Student: The target is a metal-sensitive transcriptional regulator from Micrococcaceae, with this sequence: MRTADEATRKRILNRLKRARGQLDAVINAVETDGSCREVVTQLSAVSTALDRAGFAIVSTAMQYCIADPEKASKEEDGLSVEELEKLFLSLS

The starting minibinder is: SDLEDDAQNAAITVSELIGKLATEENKKIIEELEKLVKEVEEAESISEVIKILEKILEKIDELKGVDKSYAKNVINAIIAYLKVLQ

Predicted starting complex, target first:
Amino acid sequence: MRTADEATRKRILNRLKRARGQLDAVINAVETDGSCREVVTQLSAVSTALDRAGFAIVSTAMQYCIADPEKASKEEDGLSVEELEKLFLSLS
Amino acid sequence: SDLEDDAQNAAITVSELIGKLATEENKKIIEELEKLVKEVEEAESISEVIKILEKILEKIDELKGVDKSYAKNVINAIIAYLKVLQ
Repeated sequence: MRTADEATRKRILNRLKRARGQLDAVINAVETDGSCREVVTQLSAVSTALDRAGFAIVSTAMQYCIADPEKASKEEDGLSVEELEKLFLSLS
Repeated sequence: SDLEDDAQNAAITVSELIGKLATEENKKIIEELEKLVKEVEEAESISEVIKILEKILEKIDELKGVDKSYAKNVINAIIAYLKVLQ
């Protein structure tokens, strides 16, 4: 994420790493014949973790695009706030 | 905390949008909008952030002589996403 300072990038990475760890738990539950309730409950946690990561990613990119549209257009391959809005809604 | 981060990100985004709308004609409305942005930063729940953002949308409608559609679209997108997180 070129638009993020180091602290913000670390927060995004940490949310993604949390989701990855939770997904590993789902895989393990399936591999060890965990109950359907156990697997679905854990999968719901992964979905929530990904939503939180998605919000941080897209909101950070929106801030950059709003602050400096010309630079954002060049650095993000022409990505605009309108396109970020569509991406934002697609994650829901 | 995730809430503090999410509220701050929402507040920063909305603050940037309000800055693009600022005119002398709308000075009082802009000041009220900035107060609401501070309330977003201090929110204690996602539902509180959503309620404040909805108030910001209503106040933005009071702005005169500016194109507010872009800002409203972005804020509505933020609200829609926060409702998924709720």

Tutor: All the structures and effects on binding here are computed predictions, and none is a measurement.

Student: What does leucine in place of the binder's Glu16 do?

Tutor: The predicted effect is positive. The starting design has no reliable placement on the target, so there are no glutamate contacts to compare. With leucine at this helix 1 position, the binder docks with Leu16 against the target's Gln63. A nonpolar side chain plausibly suits close packing there better than a charge that prefers water. This variant becomes the template, the design on which further swaps are made.

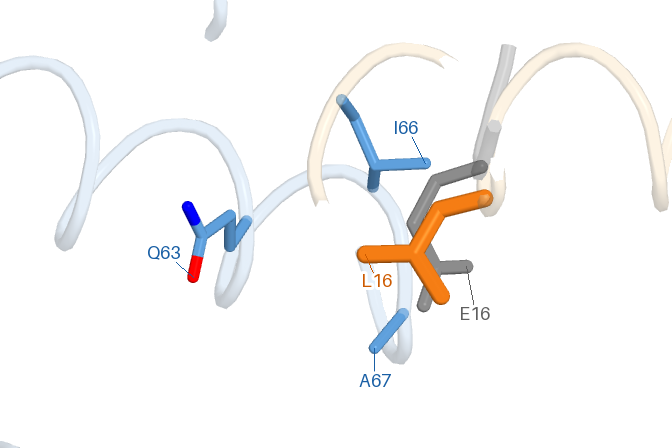
Leucine in place of Glu16, with the old side chain in gray, the new one in orange, and target residues Gln63, Ile66 and Ala67 in blue. These views use one predicted model apiece and draw its polar contacts as dashes; a bond that most other predictions lack is treated as absent in the text.

Student: What about tryptophan in place of Asp6, with isoleucine in place of Tyr70?

Tutor: That pair has a negative predicted effect. In the template, Asp6 forms salt bridges with the target's Arg15 and Arg52 and touches its Phe55, while Tyr70, on helix 4, rests on target Ile66 and Val81. The variant cannot be placed with confidence. Losing an acid between two arginines is a likely cost, though either swap could be responsible.

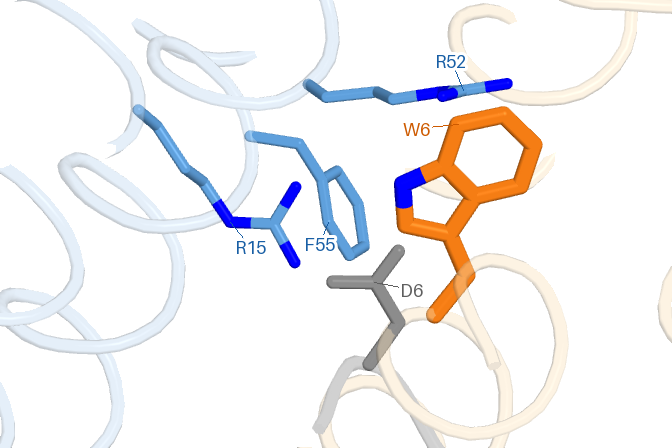
Tryptophan in place of Asp6, with target residues Arg15, Arg52 and Phe55.

Student: And glutamate in place of Asp6, with isoleucine in place of Thr13?

Tutor: Here the prediction is positive. Glu6 keeps both salt bridges. Thr13, on helix 1, hydrogen-bonds to target Gln63, whereas Ile13 packs against target Ser59, Met62 and Gln63. Nearby, the binder's Asn9 trades a backbone hydrogen bond with Gln63 for a hydrogen bond to Ser59, and Leu16 reaches target Ile66. Broader nonpolar packing may explain the gain, but the swaps are not separated. Both enter the template.

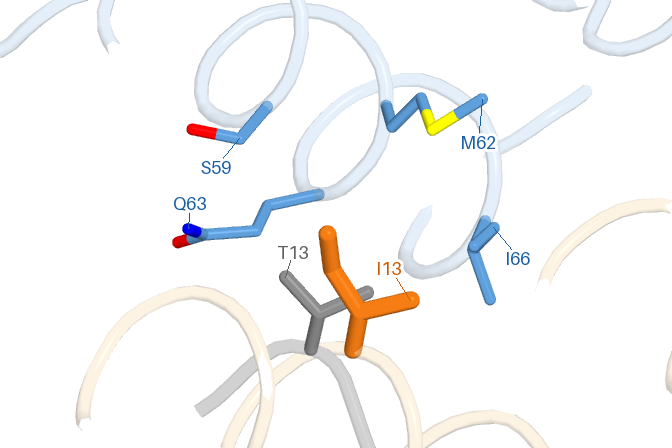
Isoleucine in place of Thr13, with target residues Ser59, Met62, Gln63 and Ile66.

Student: How does aspartate in place of Lys20 fare, alongside valine in place of Ile46?

Tutor: The predicted effect is strongly negative, and no dependable binding arrangement emerges. Lys20, on helix 1, lies against the target's Ile66 and hydrogen-bonds to its backbone. Ile46, on helix 3, only grazes target Arg52. Aspartate is shorter than lysine and cannot ordinarily donate that bond, which makes it the likelier culprit.

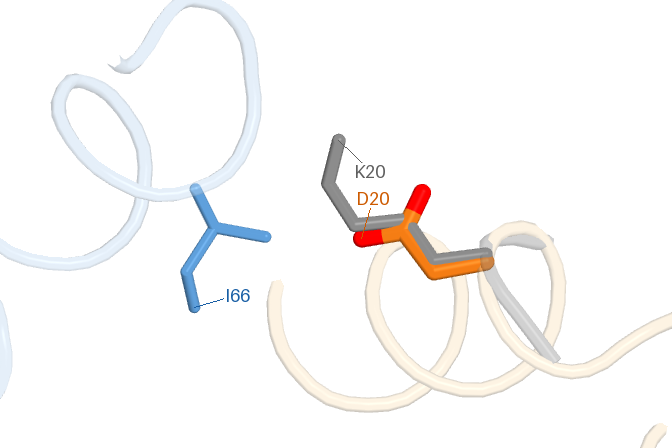
Aspartate in place of Lys20, with target residue Ile66 and the variant overlaid on the template's pose.

Student: What happens with phenylalanine in place of Tyr81?

Tutor: The prediction is essentially neutral, so tyrosine stays. From helix 4, Tyr81 hydrogen-bonds to the backbone of target Asp51 and Phe55, and packs among the target's Asp51, Gly54, Phe55, Phe88 and Leu91. Phenylalanine loses those bonds but keeps most of the packing, suggesting that the ring matters more than the hydroxyl. The binder's Asp2 also loses salt bridges to target Arg18 and Arg52, at little apparent cost.

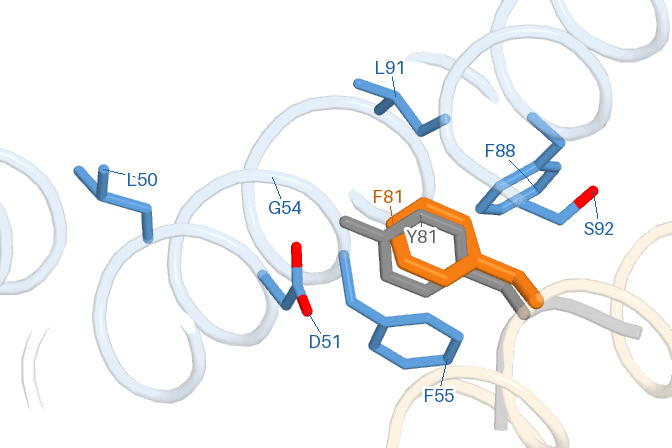
Phenylalanine in place of Tyr81, with target residues including Asp51, Phe55, Phe88 and Leu91.

Student: What does glutamine in place of Tyr70 bring?

Tutor: A positive predicted effect, and Gln70 joins the template. Both side chains touch the target's Val81, so that contact does not explain it. Further along helix 4, however, Val74 now meets target Glu85, and Ala77 meets target Phe88 and Leu89. The slimmer side chain may let the helix settle closer, outweighing a lost salt bridge between binder Asp5 and target Arg11.

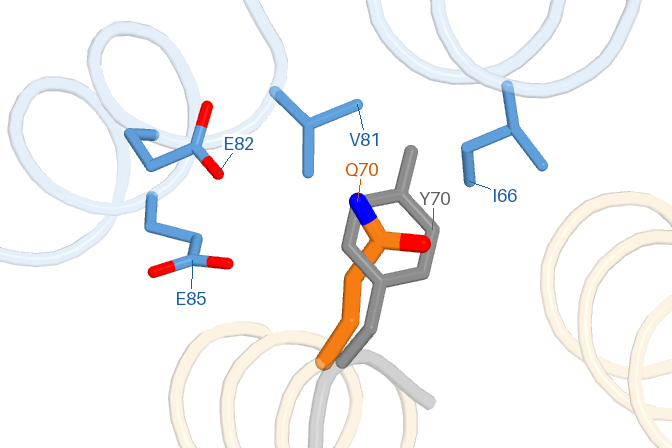
Glutamine in place of Tyr70, with target residues Ile66, Val81, Glu82 and Glu85.

Student: Suppose the binder has phenylalanine in place of Ala77.

Tutor: This step comes out negative in the prediction. Alanine sits against the target's Phe88 and Leu89. The ring keeps Phe88, leaves Leu89 and reaches target Val58, Met62 and Glu85. Meanwhile the binder's Gln70, Val74 and Ile78 lose their respective contacts with target Val81, Glu85 and Phe88. The bulky ring seems to gain its contacts at its neighbors' expense.

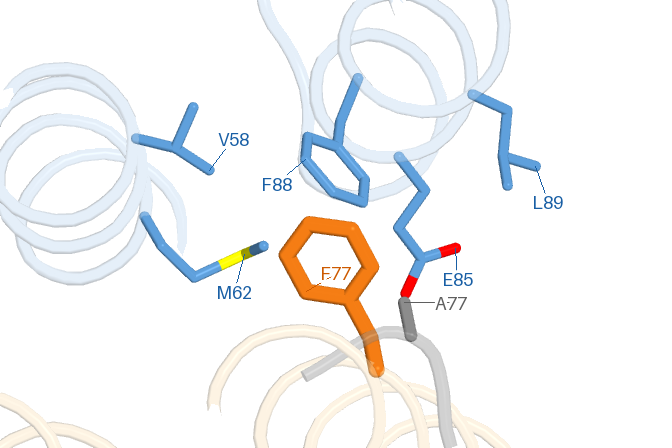
Phenylalanine in place of Ala77, with target residues Val58, Met62, Glu85, Phe88 and Leu89.

Student: What about glutamate in place of Leu3, plus tyrosine in place of Leu17?

Tutor: Together their predicted effect is strongly negative. Both sit on helix 1. Leu3 only brushes target Arg52, and Glu3 finds no lasting partner. Leu17 packs against target Ile66, while Tyr17 instead touches and hydrogen-bonds to target Glu85. The binder shifts, breaking the salt bridges from its Asp2 and Asp5 to target Arg15 and the hydrogen bond from its Asn9 to target Gln63. The new contacts apparently do not compensate.

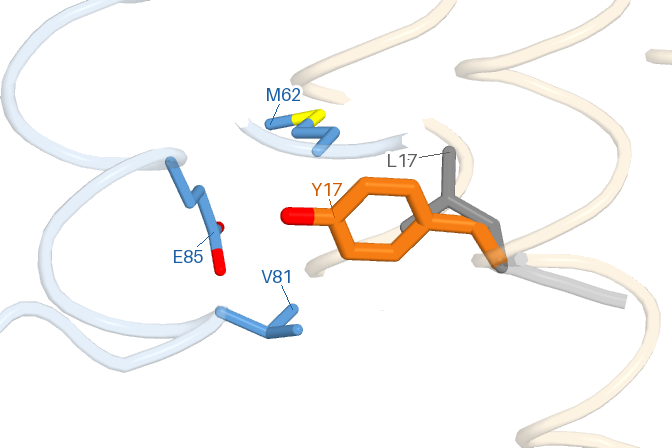
Tyrosine in place of Leu17, with target residues Met62, Val81 and Glu85 and the old binder overlaid on the new pose.

Student: And phenylalanine in place of Tyr81, now that the template carries Gln70?

Tutor: Again the predicted effect is neutral, and tyrosine is retained. The hydrogen bonds to the target backbone disappear, as does the salt bridge from binder Asp2 to target Arg52. The ring still nestles among target Phe55, Phe88 and Leu91, which supports packing as its main job.

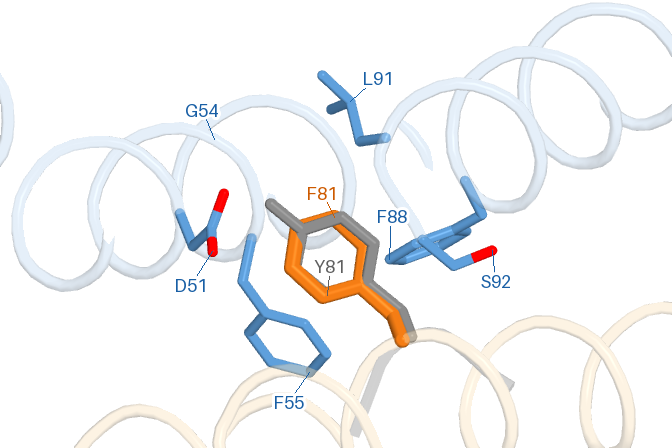
Phenylalanine in place of Tyr81, with target residues including Asp51, Gly54, Phe55 and Phe88.

Student: What follows from histidine in place of Ile78 and valine in place of Leu82?

Tutor: A large negative effect is predicted, with no trustworthy docking. Both original helix 4 residues press on the target's Phe55, and Ile78 also touches its Phe88. Histidine brings polarity to this oily patch, while valine shortens the reach to it. Either or both could spoil the fit.

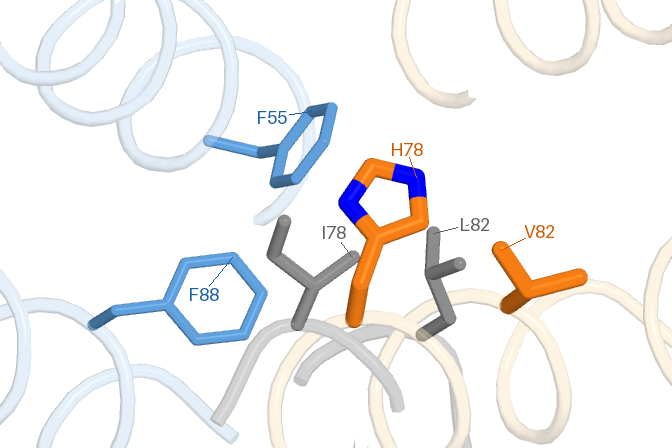
Histidine in place of Ile78 and valine in place of Leu82, with target residues Phe55 and Phe88.

Student: What does glutamate in place of Leu3 do alone?

Tutor: It leaves the prediction about unchanged and is not kept. Either side chain merely skims target Arg52, although binder Asp2 loses its salt bridge to that arginine and Leu16 loses touch with target Ala67. Since this swap is tolerated alone, the earlier pair's setback probably comes from Tyr17.

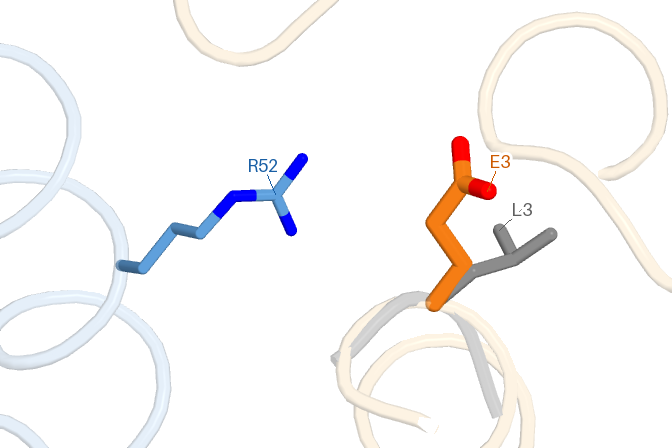
Glutamate in place of Leu3, with target residue Arg52.

Student: How about phenylalanine in place of Gln70, with tryptophan in place of Ile78?

Tutor: The prediction is sharply negative, and the binder's placement becomes uncertain. In the template, Gln70 touches target Val81, and Ile78 fits against target Phe55 and Phe88. Two large rings may crowd this face of helix 4, though their separate effects are unknown.

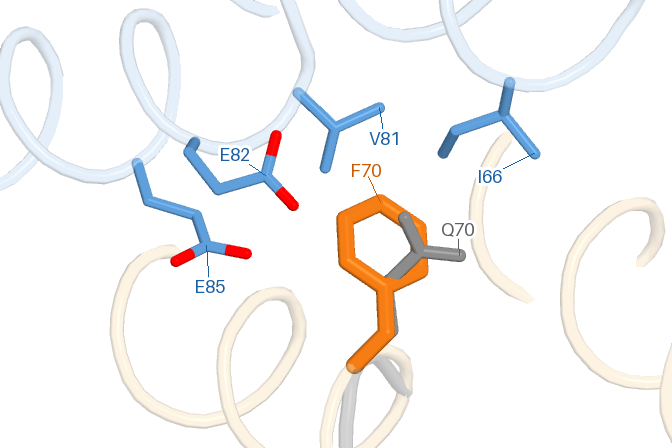
Phenylalanine in place of Gln70, with target residues Ile66, Val81, Glu82 and Glu85 and the variant overlaid on the template's pose.

Student: And lysine in place of Ala77?

Tutor: That swap has a strongly negative predicted effect. Lysine keeps alanine's contacts with target Phe88 and Leu89, and adds packing and a backbone hydrogen bond at target Leu91. But the binder moves, and its Asn9 and Ile13 lose their hold on target Gln63 while meeting target Phe55. With both phenylalanine and lysine faring worse, position 77 appears to need a small residue.

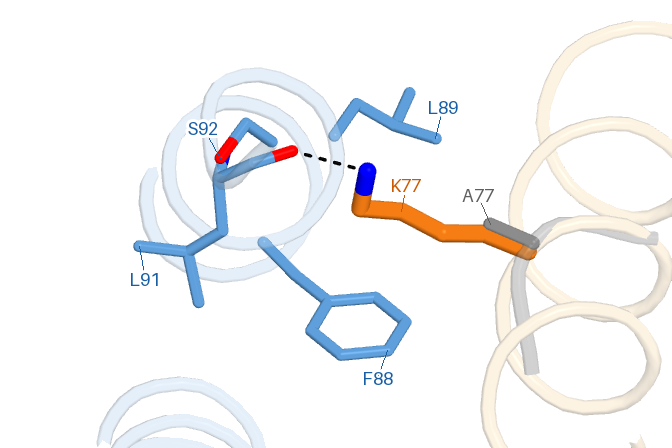
Lysine in place of Ala77, with target residues Phe88, Leu89, Leu91 and Ser92 and the old binder overlaid on the new pose.

Student: What comes of methionine in place of Asn73 and tryptophan in place of Leu82?

Tutor: On balance, the predicted effect is negative. Asn73, on helix 4, hardly reaches target Glu85, whereas methionine packs against target Glu82 and Glu85. Yet Trp82 makes only glancing contact with target Phe55, where leucine packs well. Binder Ile78 also leaves Phe55, and Tyr81 loses its hydrogen bond to the backbone of target Asp51. Disturbing that cluster may cost more than methionine adds.

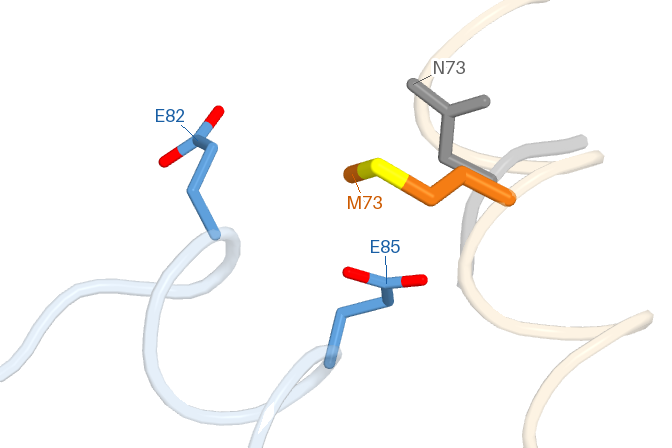
Methionine in place of Asn73, with target residues Glu82 and Glu85.

Student: What about tyrosine in place of Glu6, with aspartate in place of Leu85?

Tutor: This step is heavily negative in the prediction. Tyr6 touches target Arg52 and Phe55 but cannot replace glutamate's salt bridge to that arginine. Leu85, on helix 4, packs against target Asp51, Arg52 and Phe55, while aspartate gives up that packing and puts a negative charge near Asp51. Both swaps plausibly hurt.

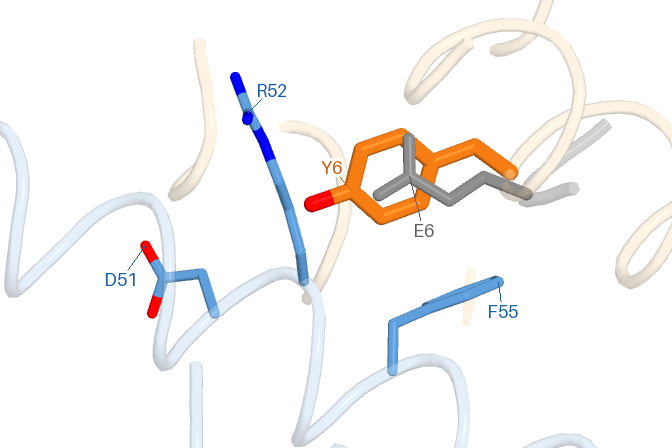
Tyrosine in place of Glu6, with target residues Asp51, Arg52 and Phe55.

Student: And aspartate in place of Glu6, with valine in place of Ile78?

Tutor: The predicted effect is positive, and both enter the template. Glu6 at this stage pairs only with target Arg52, while Asp6 bridges target Arg15 as well. Val78 keeps isoleucine's contacts with target Phe55 and Phe88 using less bulk. Binder Asp5 regains its salt bridge to target Arg11, though Ile13 loses contact with target Gln63. Neither swap can take sole credit, especially as the reverse change at position 6 belongs to an earlier positive step.

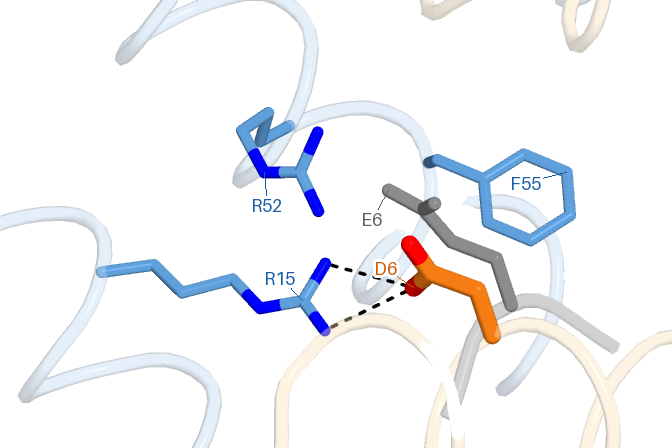
Aspartate in place of Glu6, with target residues Arg15, Arg52 and Phe55.

Student: What does arginine in place of Tyr81 do?

Tutor: Its predicted effect is negative. Arginine gains a salt bridge to target Asp51 and still touches target Phe55, Phe88 and Leu91. It loses tyrosine's backbone hydrogen bonds and its contact with target Gly54, and binder Val84 leaves target Ser92. Since phenylalanine manages without those bonds, the likelier problem is exchanging an aromatic ring for a flexible, charged chain in a largely nonpolar site.

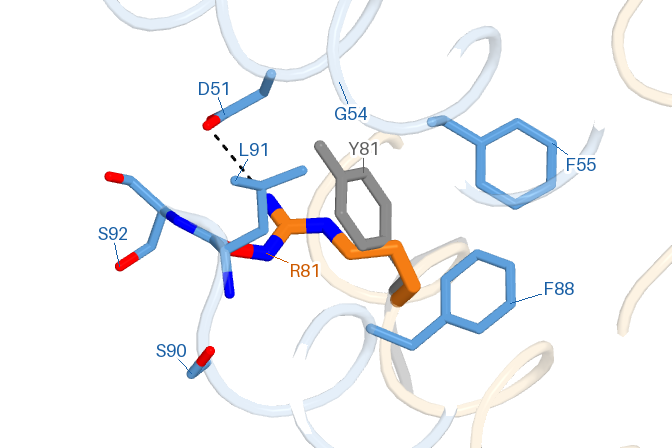
Arginine in place of Tyr81, with target residues including Asp51, Gly54, Phe55, Phe88 and Leu91.

Student: Which design is best overall?

Tutor: The template carrying Ile13, Leu16, Gln70 and Val78, with position 6 back at its original aspartate. It is predicted to be far better than the start, with a confidently modelled interface. Its sequence is: SDLEDDAQNAAIIVSLLIGKLATEENKKIIEELEKLVKEVEEAESISEVIKILEKILEKIDELKGVDKSQAKNVINAVIAYLKVLQ

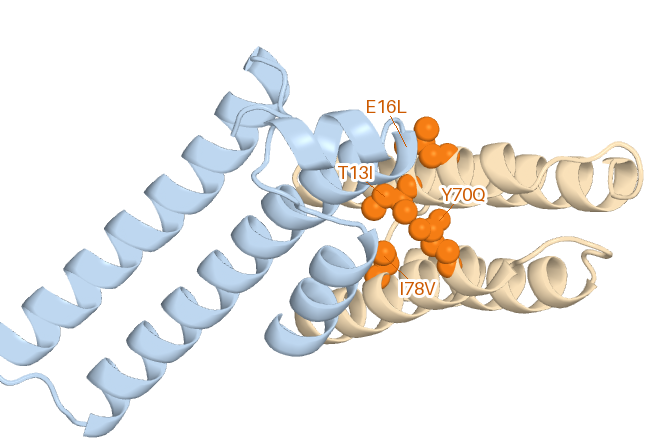
The whole final complex, with the target in pale blue, the binder in pale orange, and side chains that differ from the start as orange spheres.

Student: So what does this target want from a binder?

Tutor: The predictions favor an interface built from helices 1 and 4. Helix 1 begins with acids at positions 2, 5 and 6, facing the target's Arg11, Arg15, Arg18 and Arg52, and either aspartate or glutamate can serve at 6. Binder Asn9 hydrogen-bonds to target Ser59 and Gln63. Aliphatic residues at 13, 16 and 17 then cover the target helix from Ser59 to Ala67, and binder Lys20 reaches the backbone of target Ile66.

On helix 4, they favor glutamine over tyrosine at 70, a small residue at 77, moderately sized aliphatic residues at 78, 82 and 85 around the target's Phe55, and an aromatic ring at 81 against its Phe55, Phe88 and Leu91.

They disfavor bulk at 77, arginine at 81 and probably tyrosine at 17. Less certainly, because the evidence comes from paired swaps, they argue against removing the acid at 6, placing acids at 20 or 85, and putting rings at 78 or 82. An added hydrogen bond or salt bridge does not appear to pay when it disrupts the surrounding fit.